# A minibinder and its variants against an immunity protein 35 domain

The target was an immunity protein 35 domain-containing protein from Flavobacteriales, possibly a single domain of it.

Target sequence: MNLTEKEAIELGLKIMKDISFLFDESDNIIAVYTDKSETKVISNNSWLVGFPYGKEDYGRNVGANLIIDDELKKGIDISFRNGSITLGYDEEKDKYFVAKKFP

Starting minibinder, 90 residues: MEAKDELYKLLEAGEGITKRSIRKGQVLLFYLIKNPENAKIFRKKLEKQVAKLAKEHPSEEIEKIKEAIERNDLMEAFTRFEYYKLKLNQ

A model of the two together, with the target as the first chain:
Amino acid sequence: MNLTEKEAIELGLKIMKDISFLFDESDNIIAVYTDKSETKVISNNSWLVGFPYGKEDYGRNVGANLIIDDELKKGIDISFRNGSITLGYDEEKDKYFVAKKFP
Amino acid sequence: MEAKDELYKLLEAGEGITKRSIRKGQVLLFYLIKNPENAKIFRKKLEKQVAKLAKEHPSEEIEKIKEAIERNDLMEAFTRFEYYKLKLNQ
């Protein structure tokens, strides 16, 4: 474990700010750690950081779920019910950007 | 503790359910069920927990949970199940 929970949340907040993704800052941000073998959708051990937005509707609005690669200390993608965002990182500006959207 | 074990512990909990614990479970479940093998195991565990709760607390909400399972909407089923447990403990 390279990032602490607090560091993962702070990096997540920076990422969301960099890409101008709006979420409910008054609600709890969830960070959970996972081994790469558990999900088979991630390459390295990661922090899963959940950002609430919109109304809870019996799990239909699951918020925005960010994967942060713990070994690289980098945001990888953001997933939500009806899509996802692949993140890019500009090292010179220290700024994340939306590399690709699905759909 | 592995993330899947944490999710199963939340699912099996009879008390201490909060909006925060439900949100945590949703985050864990969202990623877990991307693997079909994990989704199959989770579905079976959820069915067991729903059946156990239904025996003690039958209601229209139990039927909504079962309907979500039948549609294979495990996120809706889990969320409804956890909120039902939260309601029963208040």

The site spanned target strands bearing Ile30, Val32, Leu48, Asn65 and Ile67, and loops around Glu38 and Tyr58. Binder helix 2 lay on the strands, the N-terminus met the Glu38 loop, and helix 5 met the Tyr58 loop. All structures and binding outcomes here came from computation, not measurement.

Each mutant was built on and compared with the template, the best design up to that point. Mutations always refer to the binder.

## E2K and N35D

Binder Glu2 lay against the like-charged target Glu38, while Asn35 grazed target Thr39 and Lys40. Predicted binding was improved, and the mutant became the template. Lys2 hydrogen-bonded to target Ser37, and the new aspartate rested on target Lys40. Better charge matching probably helped, though neither mutation was isolated.

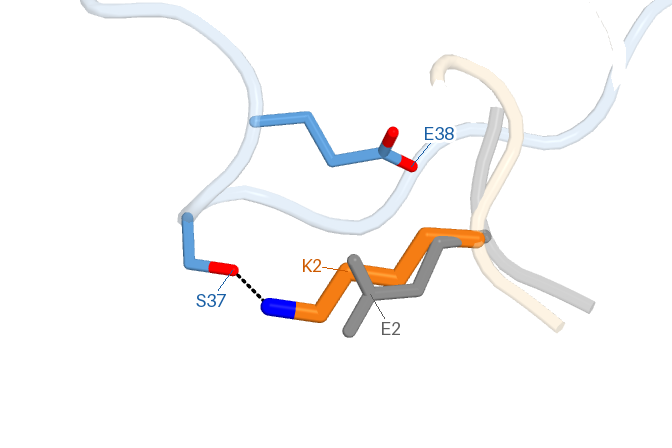
E2K beside target Ser37 and Glu38, with the old side chain gray, the new one orange and target residues blue. These views use one predicted model apiece and draw its polar contacts as dashes; some don't hold up in repeat predictions, and the text doesn't count them.

## A3P

Binder Ala3 made a backbone hydrogen bond to target Glu38. Proline was predicted to diminish binding and was not kept. It touched target Thr34 and Glu38 but lost the bond, plausibly because proline has no amide hydrogen and constrains the backbone.

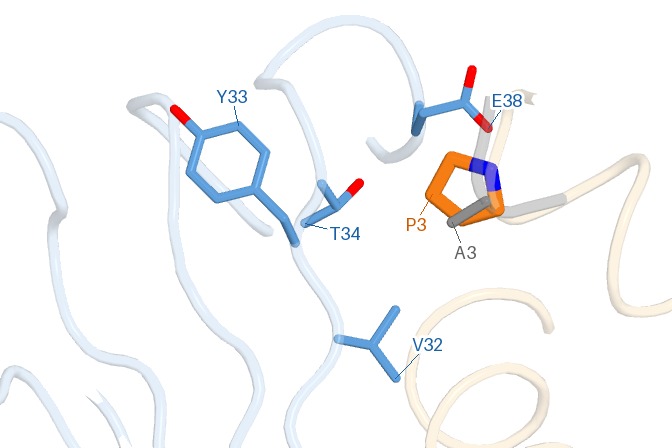
A3P near target Thr34 and Glu38.

## K4R and M75F

Binder Lys4 hydrogen-bonded through its backbone to target Glu38, and Met75 covered target Gly59 and Val62. Predicted binding was essentially unchanged, so the template stayed. Both replacements preserved these contacts, as might be expected when charge and hydrophobic character are conserved.

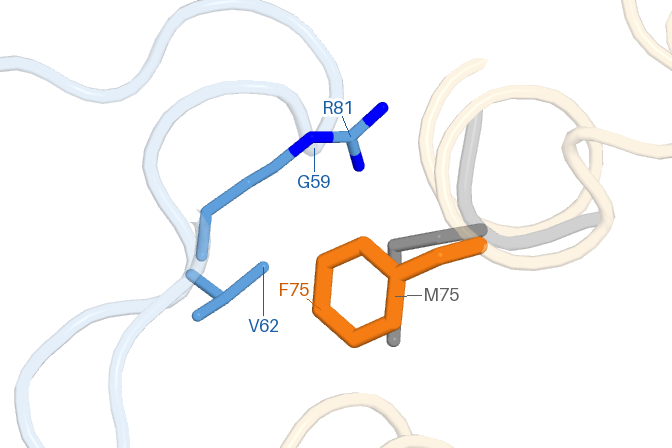
M75F near target Gly59, Val62 and Arg81.

## F30Q and N38F

Binder Phe30 contacted target Val62, Asn65 and Ser79, while Asn38 hydrogen-bonded to the target Glu38 backbone. Predicted affinity was about the same, and the template stood. Phe38 made no lasting contact, but Gln30 hydrogen-bonded to target Asn65, perhaps offsetting the losses.

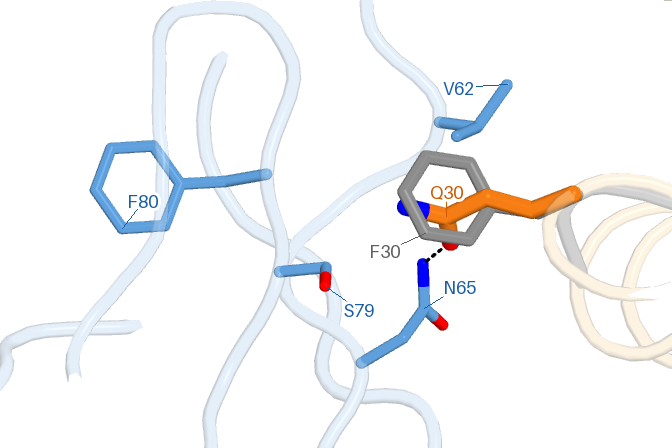
F30Q near target Val62, Asn65, Ser79 and Phe80.

## K2N and D35Q

Binder Lys2 hydrogen-bonded to target Ser37, and binder Asp35 touched target Lys40. This mutant was expected to be a weaker binder and was dropped. Asn2 and Gln35 still met the loop, but hydrogen bonds to target Ser37, Glu38 and Thr39 disappeared. Losing the positive charge beside Glu38 may have contributed.

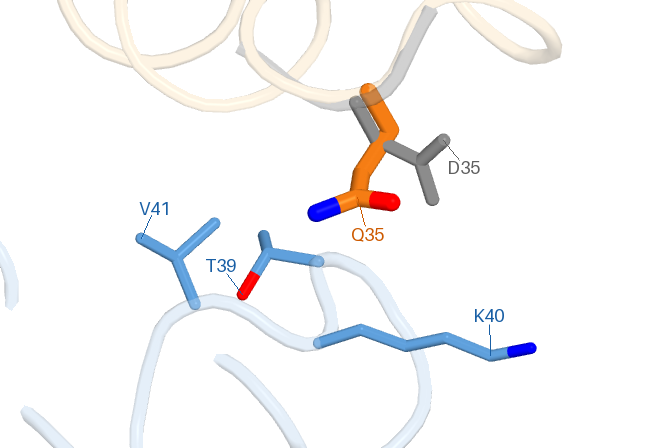
D35Q beside target Thr39, Lys40 and Val41.

## Y31H

Binder Tyr31 lay on target Val41, Leu48, Asn65 and Ile67, with hydrogen bonds to Thr39 and the Asn65 backbone. Histidine left predicted binding about level and was not adopted. It lost both bonds but still covered Leu48, Asn65 and Ile67, suggesting that ring packing mattered more.

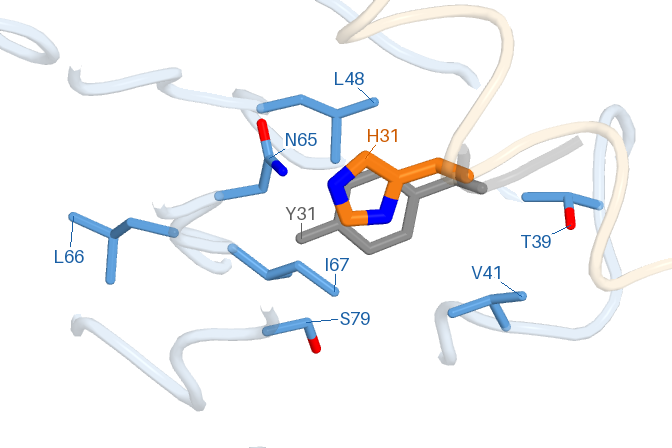
Y31H among target Val41, Leu48, Asn65 and Ile67.

## L28I

Binder Leu28, in helix 2, rested on target Val32. The mutation was predicted to boost binding and entered the template. Ile28 kept the same partner, while binder Tyr31 gained contact with target Ile42. The β-branched side chain may have seated the helix better, although the contacts alone did not establish this.

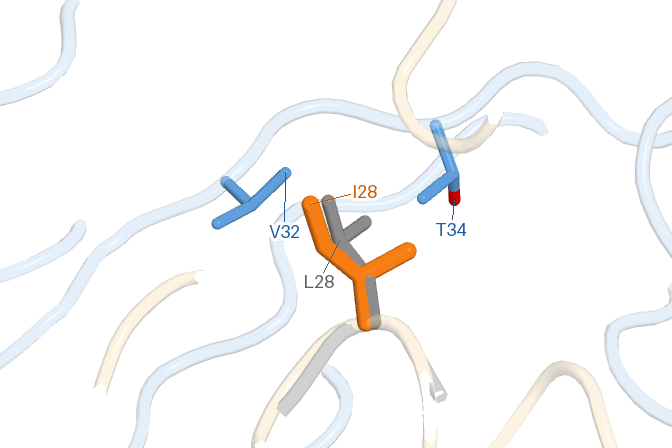
L28I beside target Val32 and Thr34.

## K19E and Y83K

Binder Lys19 had no stable partner, and Tyr83 leaned on target Glu56. Predicted affinity hardly moved, and neither mutation was kept. Glu19 stayed free, while Lys83 formed a salt bridge with Glu56 and touched target Tyr58, apparently a fair exchange for aromatic packing.

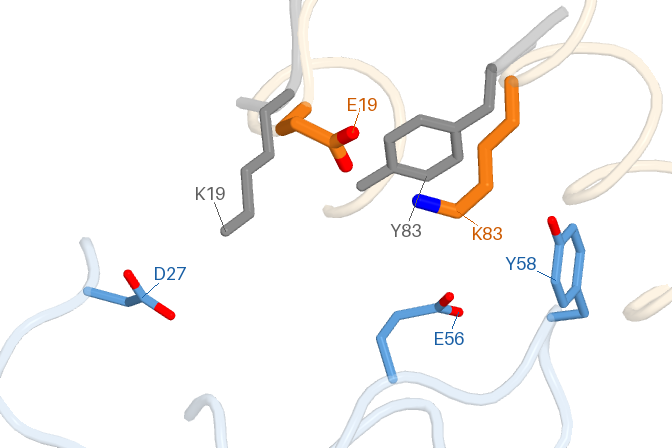
Y83K and K19E with target Asp27, Glu56 and Tyr58.

## Y31H alongside Ile28

Binder Tyr31 now touched target Ile42 as well as Leu48, Asn65 and Ile67. With histidine, predicted binding was again roughly unchanged, and tyrosine stayed. His31 gave up Ile42 and the bond to the Asn65 backbone but held the other contacts, which seemingly sufficed.

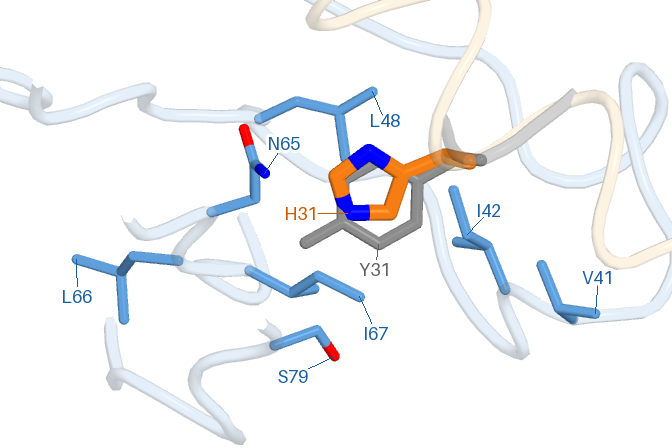
Y31H among target Ile42, Leu48, Asn65 and Ile67.

## R23Q and L32K

Binder Arg23 formed a salt bridge with target Asp27 and lay on Ile30, while Leu32 skimmed target Glu38 and Thr39. Predicted affinity was far lower, and the template was retained. The mutant could not be placed reliably on the target, so its contacts offered no explanation, and either mutation could have been responsible.

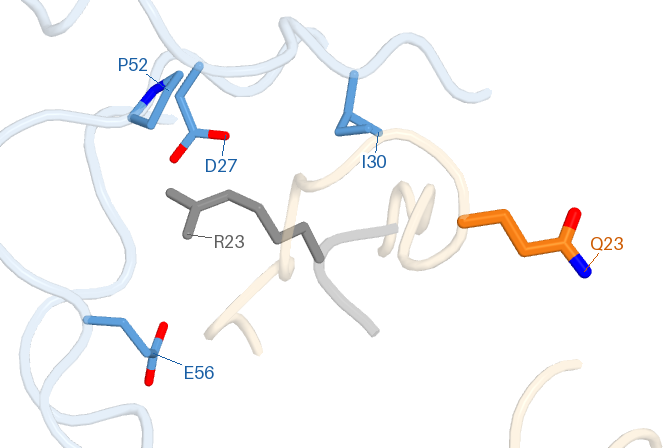
R23Q, laid onto the earlier design's pose, near target Asp27, Ile30, Pro52 and Glu56.

## K19Q

Binder Lys19, in helix 2, made no persistent target contact. Glutamine made little difference to predicted binding and was not carried forward. It too found no partner, consistent with a position outside the interface.

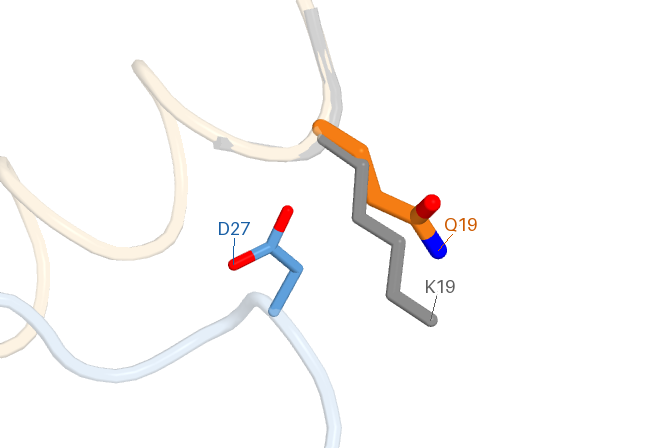
K19Q near target Asp27.

## A3Y and R20L

Binder Ala3 bonded through its backbone to target Glu38, and Arg20 lay on target Ile30. Predicted binding was reduced, so the pair was dropped. Tyr3 added packing on target Thr34 and Glu38, and Leu20 on target Asn28, but binder Lys4 and Asn38 lost their hydrogen bonds to Glu38. Extra bulk may have disturbed the fit against that loop.

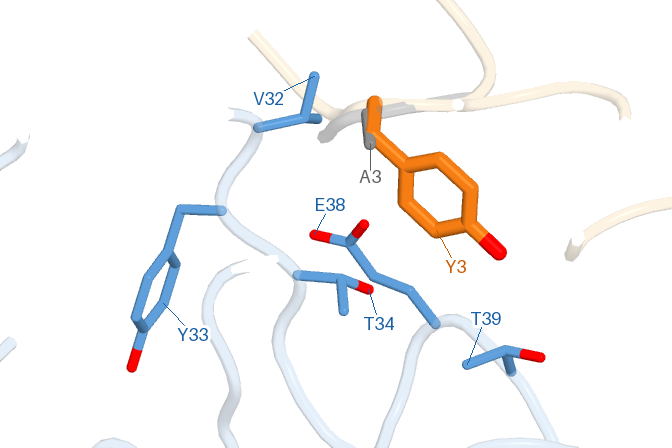
A3Y near target Thr34, Glu38 and Thr39.

## R80W

Binder Arg80, in helix 5, rested on target Tyr58, close to the like-charged target Arg60. The mutant was expected to be a much weaker binder and was discarded. No trustworthy pose emerged. Although the mutation removed a potential repulsion, the rigid indole may not have fitted where flexible arginine did.

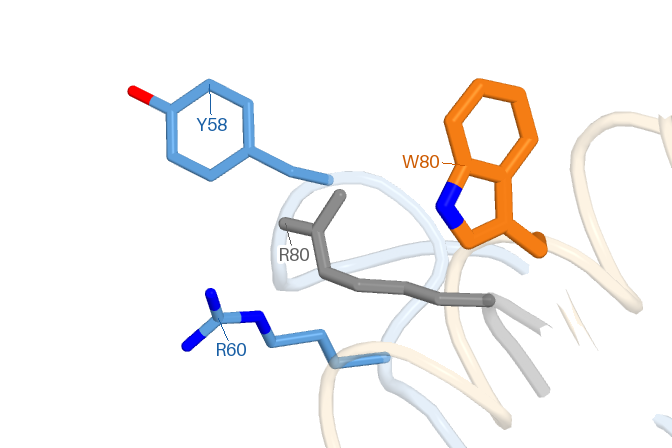
R80W beside target Tyr58 and Arg60.

## E6W and D35N

Binder Glu6, in helix 1, lacked a steady partner, and binder Asp35 touched target Lys40. Predicted affinity was higher, making this the template. Trp6 made no regular contact, and the restored Asn35 still met Lys40. Binder Arg23 and Asn38 gained hydrogen bonds to the backbones of target Val62 and Thr39, respectively, suggesting an indirect effect of one or both mutations.

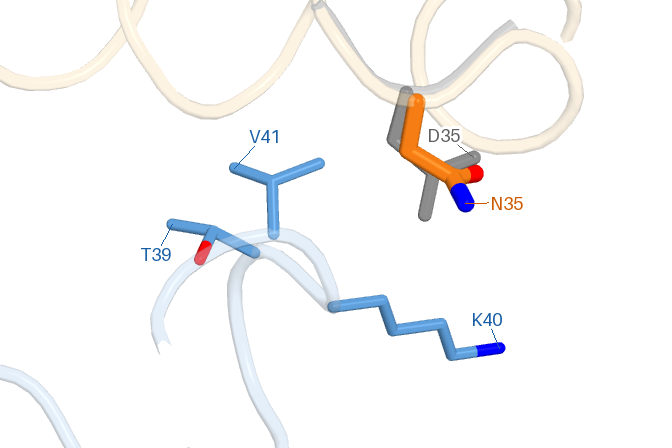
D35N beside target Thr39, Lys40 and Val41.

## R23M and R80V

Binder Arg23 touched target Ile30 and bonded to the Val62 backbone, while Arg80 lay on target Tyr58. The pair was predicted to diminish binding and was not kept. Met23 contacted target Ile30 and Pro52, and Val80 held Tyr58. Hydrogen bonds to Val62 and, from binder Gln26, to target Glu56 vanished, and nonpolar packing apparently did not compensate.

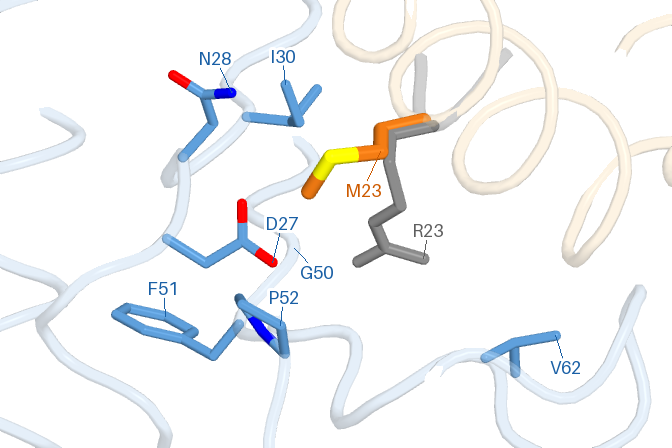
R23M near target Ile30, Pro52 and Val62.

## K19E and Y31A

Binder Lys19 remained unpaired, whereas Tyr31 contacted target Thr39, Ile42, Leu48, Asn65 and Ile67. Predicted binding was reduced, leaving the template in place. Glu19 found no partner, and Ala31 reached only Leu48. Given the earlier tolerance at position 19, the missing ring was the likelier cause, though it was not tested alone.

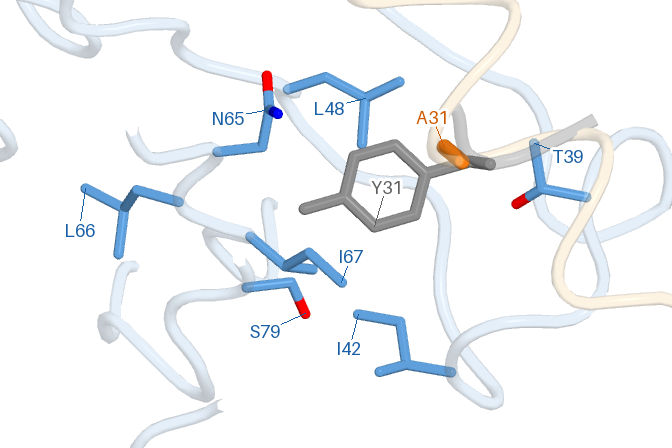
Y31A among target Thr39, Ile42, Leu48, Asn65 and Ile67.

## R20L and K34Y

Binder Arg20 and Lys34 rested on target Ile30 and Val41, respectively. Predicted affinity was lower, and the mutant was set aside. Both contacts survived and Leu20 added target Asn28, but hydrogen bonds to the target Val62 and Thr39 backbones were lost. Helix 2 may have shifted.

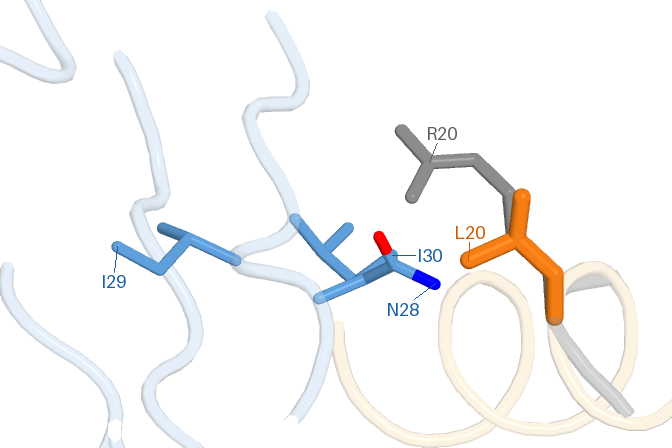
R20L beside target Asn28, Ile29 and Ile30.

## K34I and N35L

Binder Lys34 and Asn35 lay against target Val41 and Lys40. The mutant was expected to bind more weakly and was not adopted. Both hydrophobic replacements kept their partners, but binder Tyr31 and Asn38 lost hold of target Thr39. This edge of the site may suit polar side chains better.

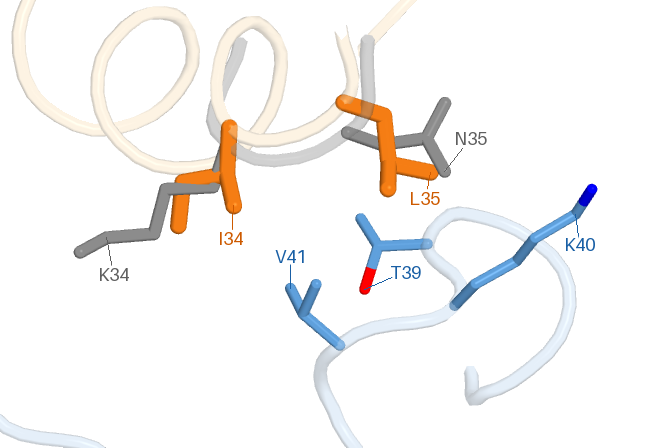
N35L and K34I beside target Thr39, Lys40 and Val41.

## The resulting design

The best design was the template formed by E6W and D35N. It differed from the start by E2K, E6W and L28I, and its predicted affinity was far higher. In its confidently modelled interface, binder Lys2 formed a salt bridge with target Asp35.

Final sequence: MKAKDWLYKLLEAGEGITKRSIRKGQVILFYLIKNPENAKIFRKKLEKQVAKLAKEHPSEEIEKIKEAIERNDLMEAFTRFEYYKLKLNQ

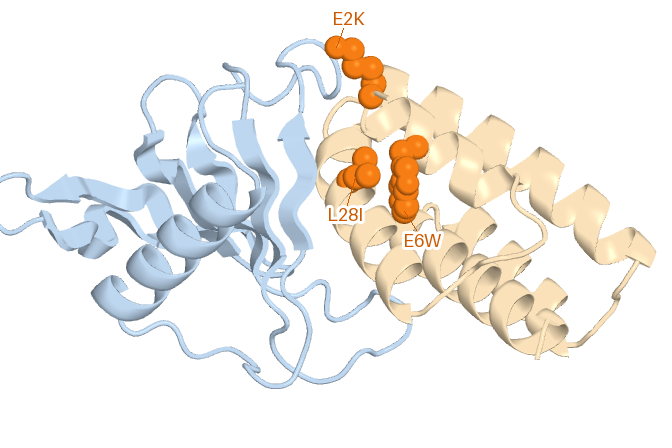
The final complex, with the target pale blue, the binder pale orange and side chains that differ from the start as orange spheres.

## What the target wants from a binder

The predictions favored a helix 2 that covered the target's hydrophobic strands, with isoleucine over leucine at binder position 28 and a ring, tyrosine or histidine, at 31. At the target's Glu38 loop they favored a binder with lysine at 2, a small residue at 3 and backbone hydrogen bonds from 3 and 4. Trp6 and Asn35 were favored as a pair.

Long, basic side chains at binder positions 20, 23, 34 and 80 appeared worth keeping, although only 80 was tested alone. Position 19 was tolerant, as were 4, 30, 38, 75 and 83 in the pairs tried. The predictions disfavored proline at 3, tryptophan at 80, and pairs of mutations that added nonpolar bulk at the rim while sacrificing hydrogen bonds to the target's loops.